The target is an OmpA family protein from Olivibacter sp. SDN3, possibly a single domain of it.

Target sequence: MVNELLSDDAIVKLGGHADSIGPYVYNWHLSKSRADEVKSYLVSKGVDETRISSTEFGNTQPIASNETAEGRQKNRRVEIEVVE

Starting minibinder: QSKKSFLLRVFDENFTERVLDAVAKIIKKVQSLKDNGKEVEETAYELSPNMTEDQVIAELERMLERLENQ

Co-folded model of the target and the binder:
Amino acid sequence: MVNELLSDDAIVKLGGHADSIGPYVYNWHLSKSRADEVKSYLVSKGVDETRISSTEFGNTQPIASNETAEGRQKNRRVEIEVVE
Amino acid sequence: QSKKSFLLRVFDENFTERVLDAVAKIIKKVQSLKDNGKEVEETAYELSPNMTEDQVIAELERMLERLENQ
Repeated sequence: MVNELLSDDAIVKLGGHADSIGPYVYNWHLSKSRADEVKSYLVSKGVDETRISSTEFGNTQPIASNETAEGRQKNRRVEIEVVE
Repeated sequence: QSKKSFLLRVFDENFTERVLDAVAKIIKKVQSLKDNGKEVEETAYELSPNMTEDQVIAELERMLERLENQ
């Protein structure tokens, strides 16, 4: 009965994102590092690590232009989503 | 129809211990509300990488207060 205890459990989804400076693979690792850092902090504050999922997106989902410094600042982020 | 309940963006410039502590409190509160079968309205606060630490914390504290009053 694996699913019945999970039907109302909220999951924290962490999405790591990078700007476009550097190679694609490097940005992939940076985005993962950002998400993992947030995950480690949440666990240290008592959030159950089995209820946290982290995913890296590299530079594939910009929310601002990578051609300006201001836009790159906005792309270097972690998105934290709580889902049902 | 999307069932996203809560989304928060934390920028590299915001990664401080104080900011992450406030984020942790919000996440725990959202998880608690959802675990108790409560709906959490989708909330988007406009954080910015140009905000000071105190400004970011103030926004996160307003968000937490709103969740606690639901």

All structures and binding changes here are computed predictions, not laboratory measurements.

## Trial 1

Does I27K/K34E leave the affinity of the starting binder, our initial parent sequence, intact?

Prediction: No, affinity drops sharply, and no reliable complex emerges. In the binder's helix, I27 lay against target V12 and I80, while K34 formed a salt bridge with target E84. Charge in a hydrophobic patch and repulsion from E84 are both plausible causes.

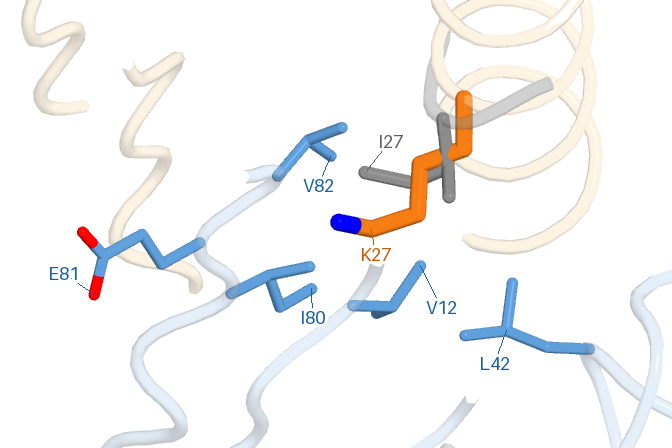
I27K near target V12, I80 and V82, with the old side chain gray, the new one orange and target residues blue. Only one of the repeated predictions is pictured each time, with dashes for its possible hydrogen bonds; a bond that most other predictions lack is treated as absent in the text.

## Trial 2

Does the R9K variant gain or lose affinity compared with the parent sequence?

Prediction: Neither; affinity is roughly conserved. On the binder's strand, R9 touches target I63 and forms a salt bridge with E79. Lysine keeps only packing against E79, so that bridge appears dispensable.

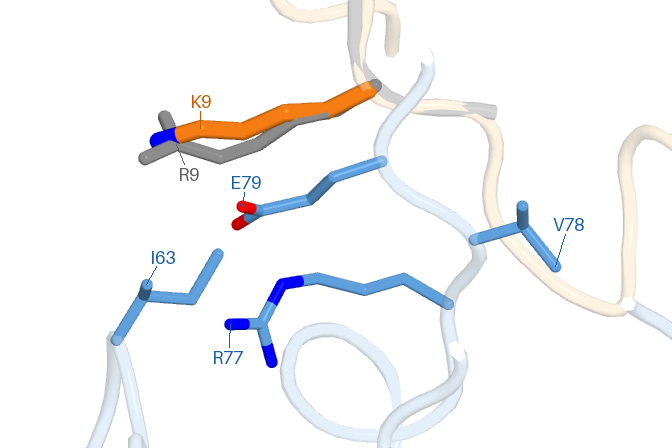
R9K beside target I63, R77 and E79.

## Trial 3

Does I27R leave binding unchanged?

Prediction: No, binding goes down steeply. Arginine still meets target V12 but trades I80 for V47 and V82. These neighbors are all hydrophobic and probably accommodate its charge poorly.

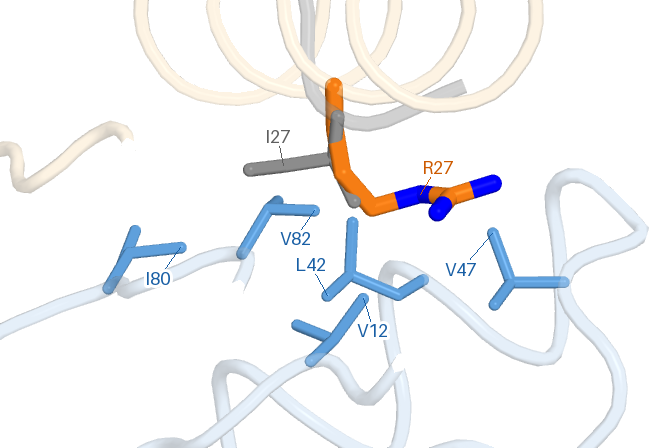
I27R among target V12, V47, I80 and V82.

## Trial 4

Does E17I/L20G preserve the binder's affinity?

Prediction: No, affinity drops. Both original helix residues rest against target Y41. Isoleucine retains only a backbone hydrogen bond, and glycine scarcely reaches the ring. Lost packing may be responsible, as may glycine's tendency to weaken helices.

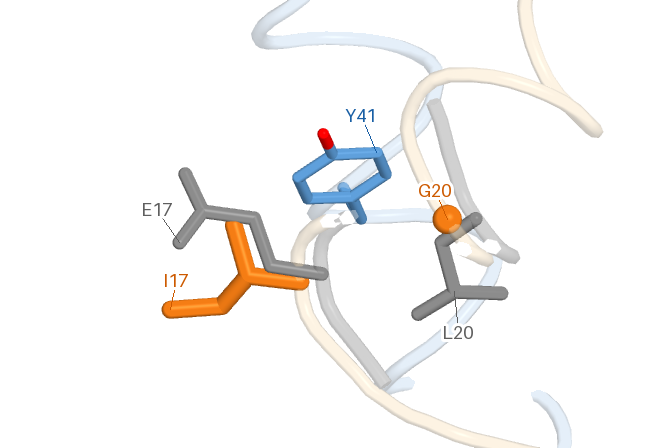
E17I/L20G beside target Y41.

## Trial 5

Explain whether the F15L/I27V variant gains or loses affinity.

Prediction: It gains affinity and becomes the parent sequence. In the binder's loop, leucine only grazes target V38 and V78, where phenylalanine packed. V27 keeps target V12 but releases I80. Meanwhile, binder L20 reaches target V38, and binder S5 hydrogen-bonds to target E81. Smaller hydrophobic residues may let the binder settle better, though neither mutation can be credited alone.

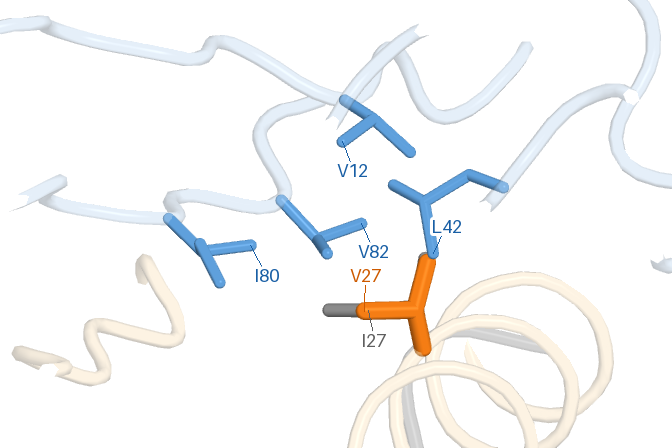
I27V near target V12 and I80.

## Trial 6

Is binding unchanged by F6Y?

Prediction: No, binding goes down. Binder F6 packs against target V82 and pairs with its backbone; tyrosine loses both interactions. Binder L7 now pairs with target I80, suggesting that the added hydroxyl shifts the strand's alignment.

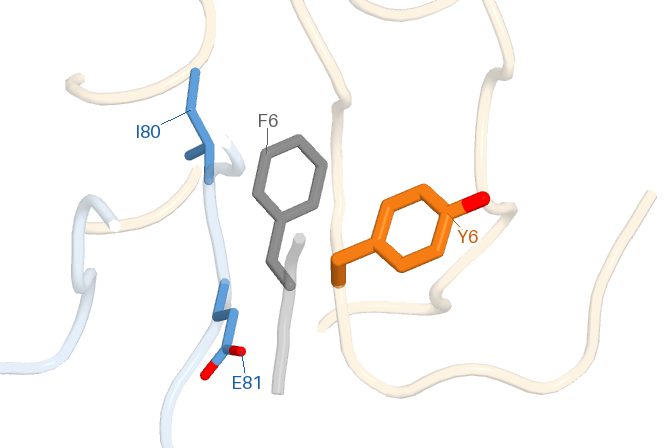
F6Y near target I80 and E81, with the old binder overlaid on the new pose.

## Trial 7

Does affinity stay intact with L7V/V10A?

Prediction: No, it falls greatly. On the binder's strand, V7 gains packing against target E81, and A10 keeps the backbone bond to target V78. Binder S5 and D35 lose hydrogen bonds to the target, but the local contacts do not explain the drop. Alanine may support the strand less well.

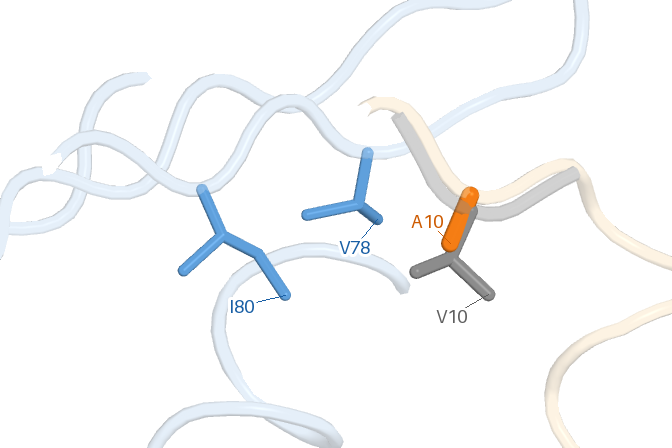
V10A beside target V78 and I80.

## Trial 8

Does the R9D/L15F variant gain or lose affinity?

Prediction: It loses much affinity. Binder F15 recovers its packing against target V38 and V78, but D9 replaces the salt bridge to target E79 with like charges. Since lysine was tolerated without that bridge, repulsion is a likely contributor, although the reversion may also cost something.

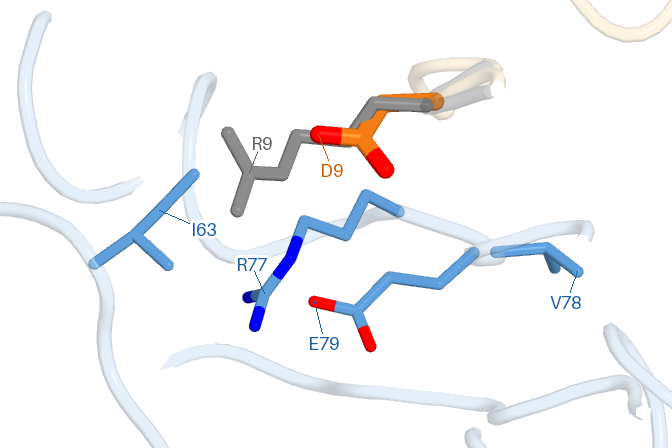
R9D beside target I63, R77 and E79.

## Trial 9

Does F6N/A24Y leave binding unchanged?

Prediction: No, binding weakens. N6 preserves the pairing and packing with target V82. In the helix, Y24 extends alanine's contact with target K45 to L42 and V47. It also hydrogen-bonds to the K45 backbone, while binder K28 stops doing so. The extra bulk may disturb the fit, or asparagine may be a poor substitute for phenylalanine.

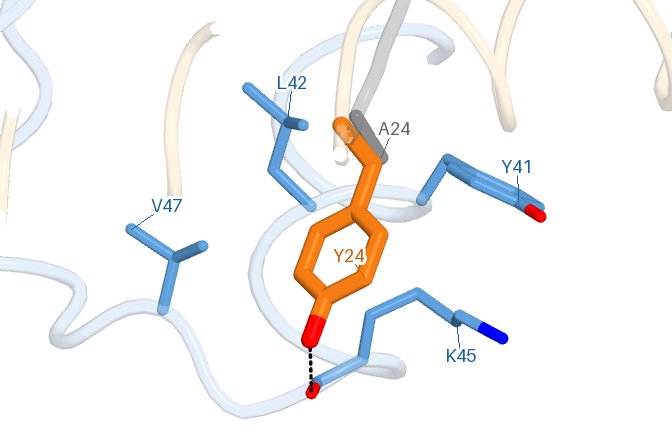
A24Y among target L42, K45 and V47.

## Trial 10

Does L8Y/K28Q leave the binder's affinity intact?

Prediction: No, affinity drops markedly. Y8 keeps its backbone bond to target I80 and adds packing against I80 and V82. Q28 still bonds to the target K45 backbone but leaves V47. Binder Q31 loses target A10 and V12, so the larger ring may be displacing the helix.

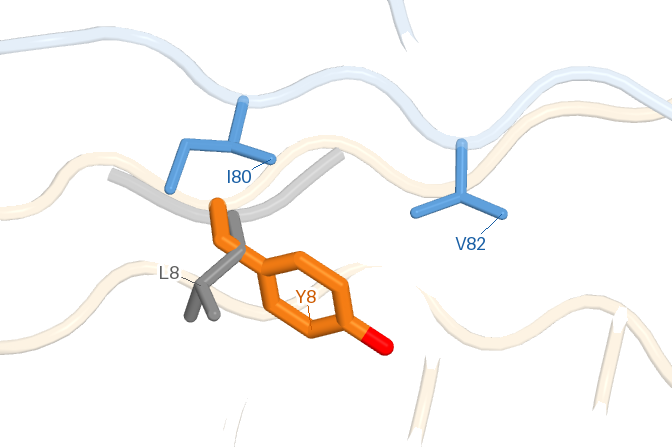
L8Y beside target I80 and V82.

## Trial 11

Explain whether the L8P/E13P variant gains or loses affinity.

Prediction: It loses a great deal. In the binder's loop, P13 gives up the salt bridge to target R76. P8 retains a backbone bond to target I80, but proline lacks an amide hydrogen and generally suits strands poorly. Either mutation could contribute.

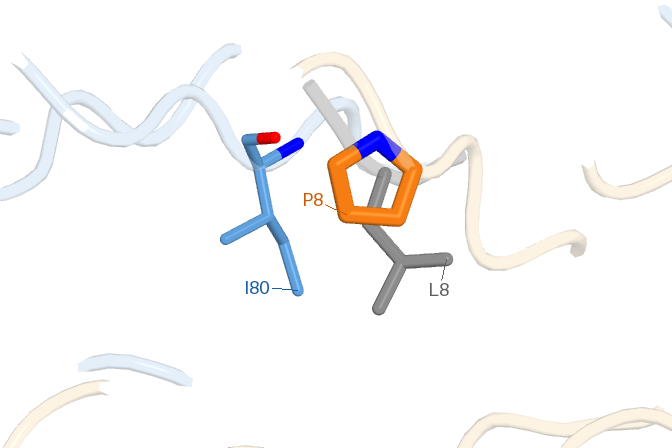
L8P beside target I80.

## Trial 12

Does D12E leave binding as it is?

Prediction: Yes, essentially unchanged. Both acids at this loop position form a salt bridge with target R34 and a backbone bond with R76. The longer glutamate adds a salt bridge to R76 without evident benefit, and the parent sequence keeps D12.

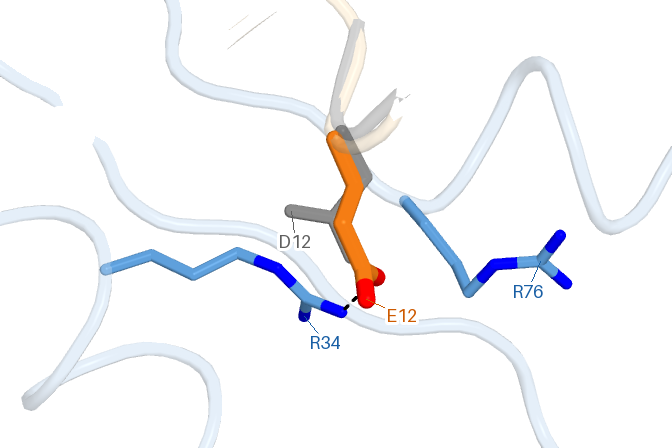
D12E beside target R34 and R76.

## Trial 13

Does K28F preserve affinity?

Prediction: Yes, affinity is about the same. Phenylalanine gives up the hydrogen bond to the target K45 backbone and lies against K45, G46 and V47. Packing perhaps offsets the lost bond. The parent sequence retains K28.

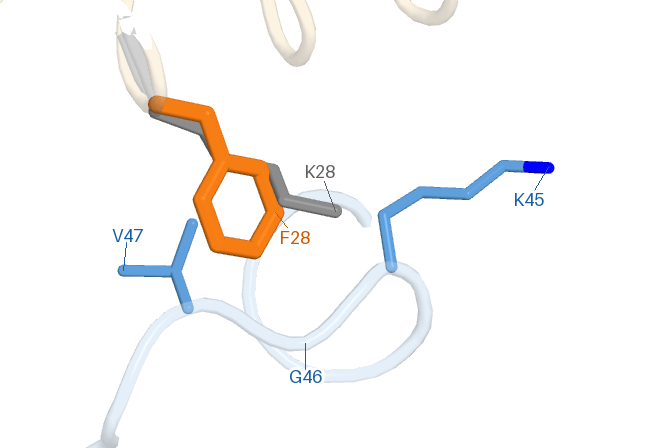
K28F beside target K45, G46 and V47.

## Trial 14

Does the L15G/K34N variant gain or lose affinity?

Prediction: It loses heavily, with no dependable binding pose. Glycine removes the hydrophobic side chain near target V38 and V78. Asparagine cannot reproduce lysine's salt bridge to target E84 and has less length to lay against A10 and V82. This echoes trial 1, but both trials include a second mutation.

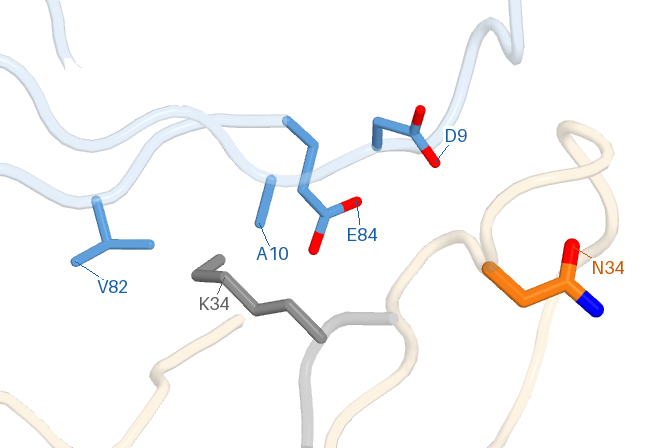
K34N near target A10, V82 and E84, with the variant overlaid on the earlier design's pose.

## Trial 15

Does Q31M leave binding unchanged?

Prediction: No, binding goes up, and Q31M joins the parent sequence. In the binder's helix, glutamine touched target V12 and hydrogen-bonded to the A10 backbone. Methionine sacrifices that bond but packs against V12, V47 and R51. A flexible nonpolar chain apparently suits this largely hydrophobic patch better.

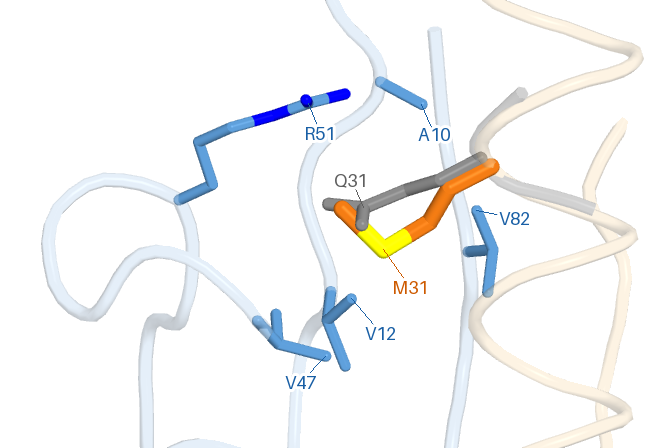
Q31M among target A10, V12, V47 and R51.

## Trial 16

Is affinity intact after F11Y?

Prediction: Yes, it is largely intact. Either ring on the binder's strand rests against target K74 and R77. The hydroxyl finds no new partner on the target, and the parent sequence keeps F11.

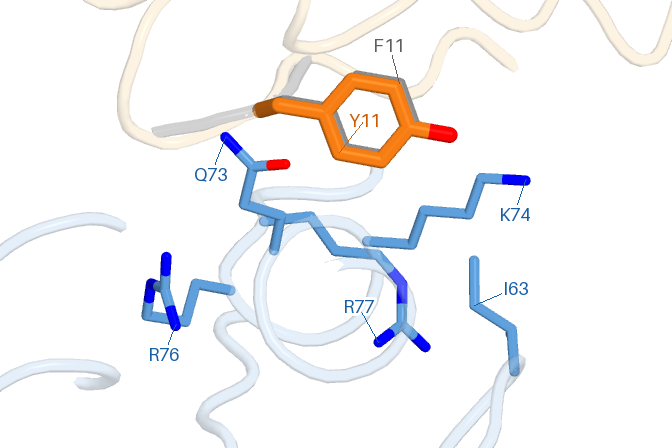
F11Y beside target K74 and R77.

## Trial 17

Explain whether the L20S/P49M variant gains or loses affinity.

Prediction: It loses affinity. S20 still touches target Y41, and M49, in a binder loop, still meets target Q73 and K74. These contacts offer little explanation, though serine provides less hydrophobic surface and replacing proline may loosen the loop.

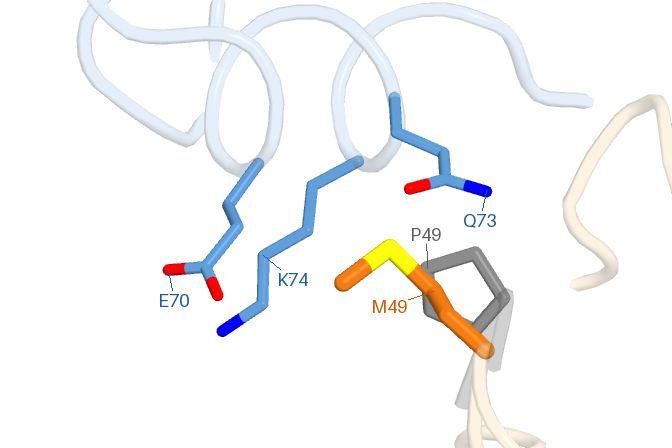
P49M near target Q73 and K74.

## Trial 18

Does L15V/L20A leave binding unchanged?

Prediction: No, binding goes far down. Binder L15 lightly brushed target V38, V78 and nearby residues, whereas valine makes no stable contact. Binder A20 still touches target Y41. Shrinking both leucines probably leaves this region underfilled.

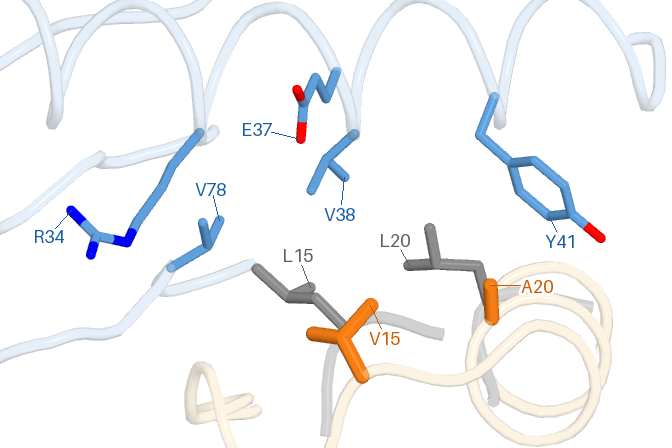
L15V/L20A near target V38, Y41 and V78.

## What the predictions favor

The best design carries F15L/I27V/Q31M. It is predicted to bind far better than the starting binder, with a confidently modelled interface.

Final sequence: QSKKSFLLRVFDENLTERVLDAVAKIVKKVMSLKDNGKEVEETAYELSPNMTEDQVIAELERMLERLENQ

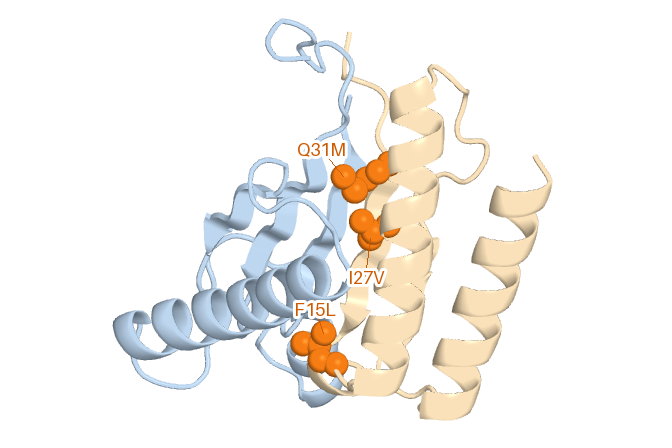
The final complex, with the target pale blue, the binder pale orange and the mutated side chains as orange spheres.

The predictions favor a binder strand whose residues 6, 8 and 10 pair with target V82, I80 and V78. F6, L8 and V10 suit it, while an aromatic ring at binder position 11 covers target K74 and R77.

Along the binder's helix, they favor hydrophobic residues of suitable size: valine at 27 against target V12, methionine at 31 against V12, V47 and R51, and leucine at 20 against Y41. Leucine also suits loop position 15. Only methionine's benefit is isolated by a single mutation, and binder position 28 accepts either lysine or phenylalanine.

Charges are best kept complementary: a basic residue at binder position 9 near target E79, acids at 12 and 13 near target R34 and R76, and lysine at 34 near target E84.

The clearest things to avoid in the binder are arginine at 27 and tyrosine at 6. Paired mutations also caution against lysine at 27, an acid at 9, proline at 8 or 13, bulky rings at 8 or 24, losing K34, and shrinking V10, L15 or L20.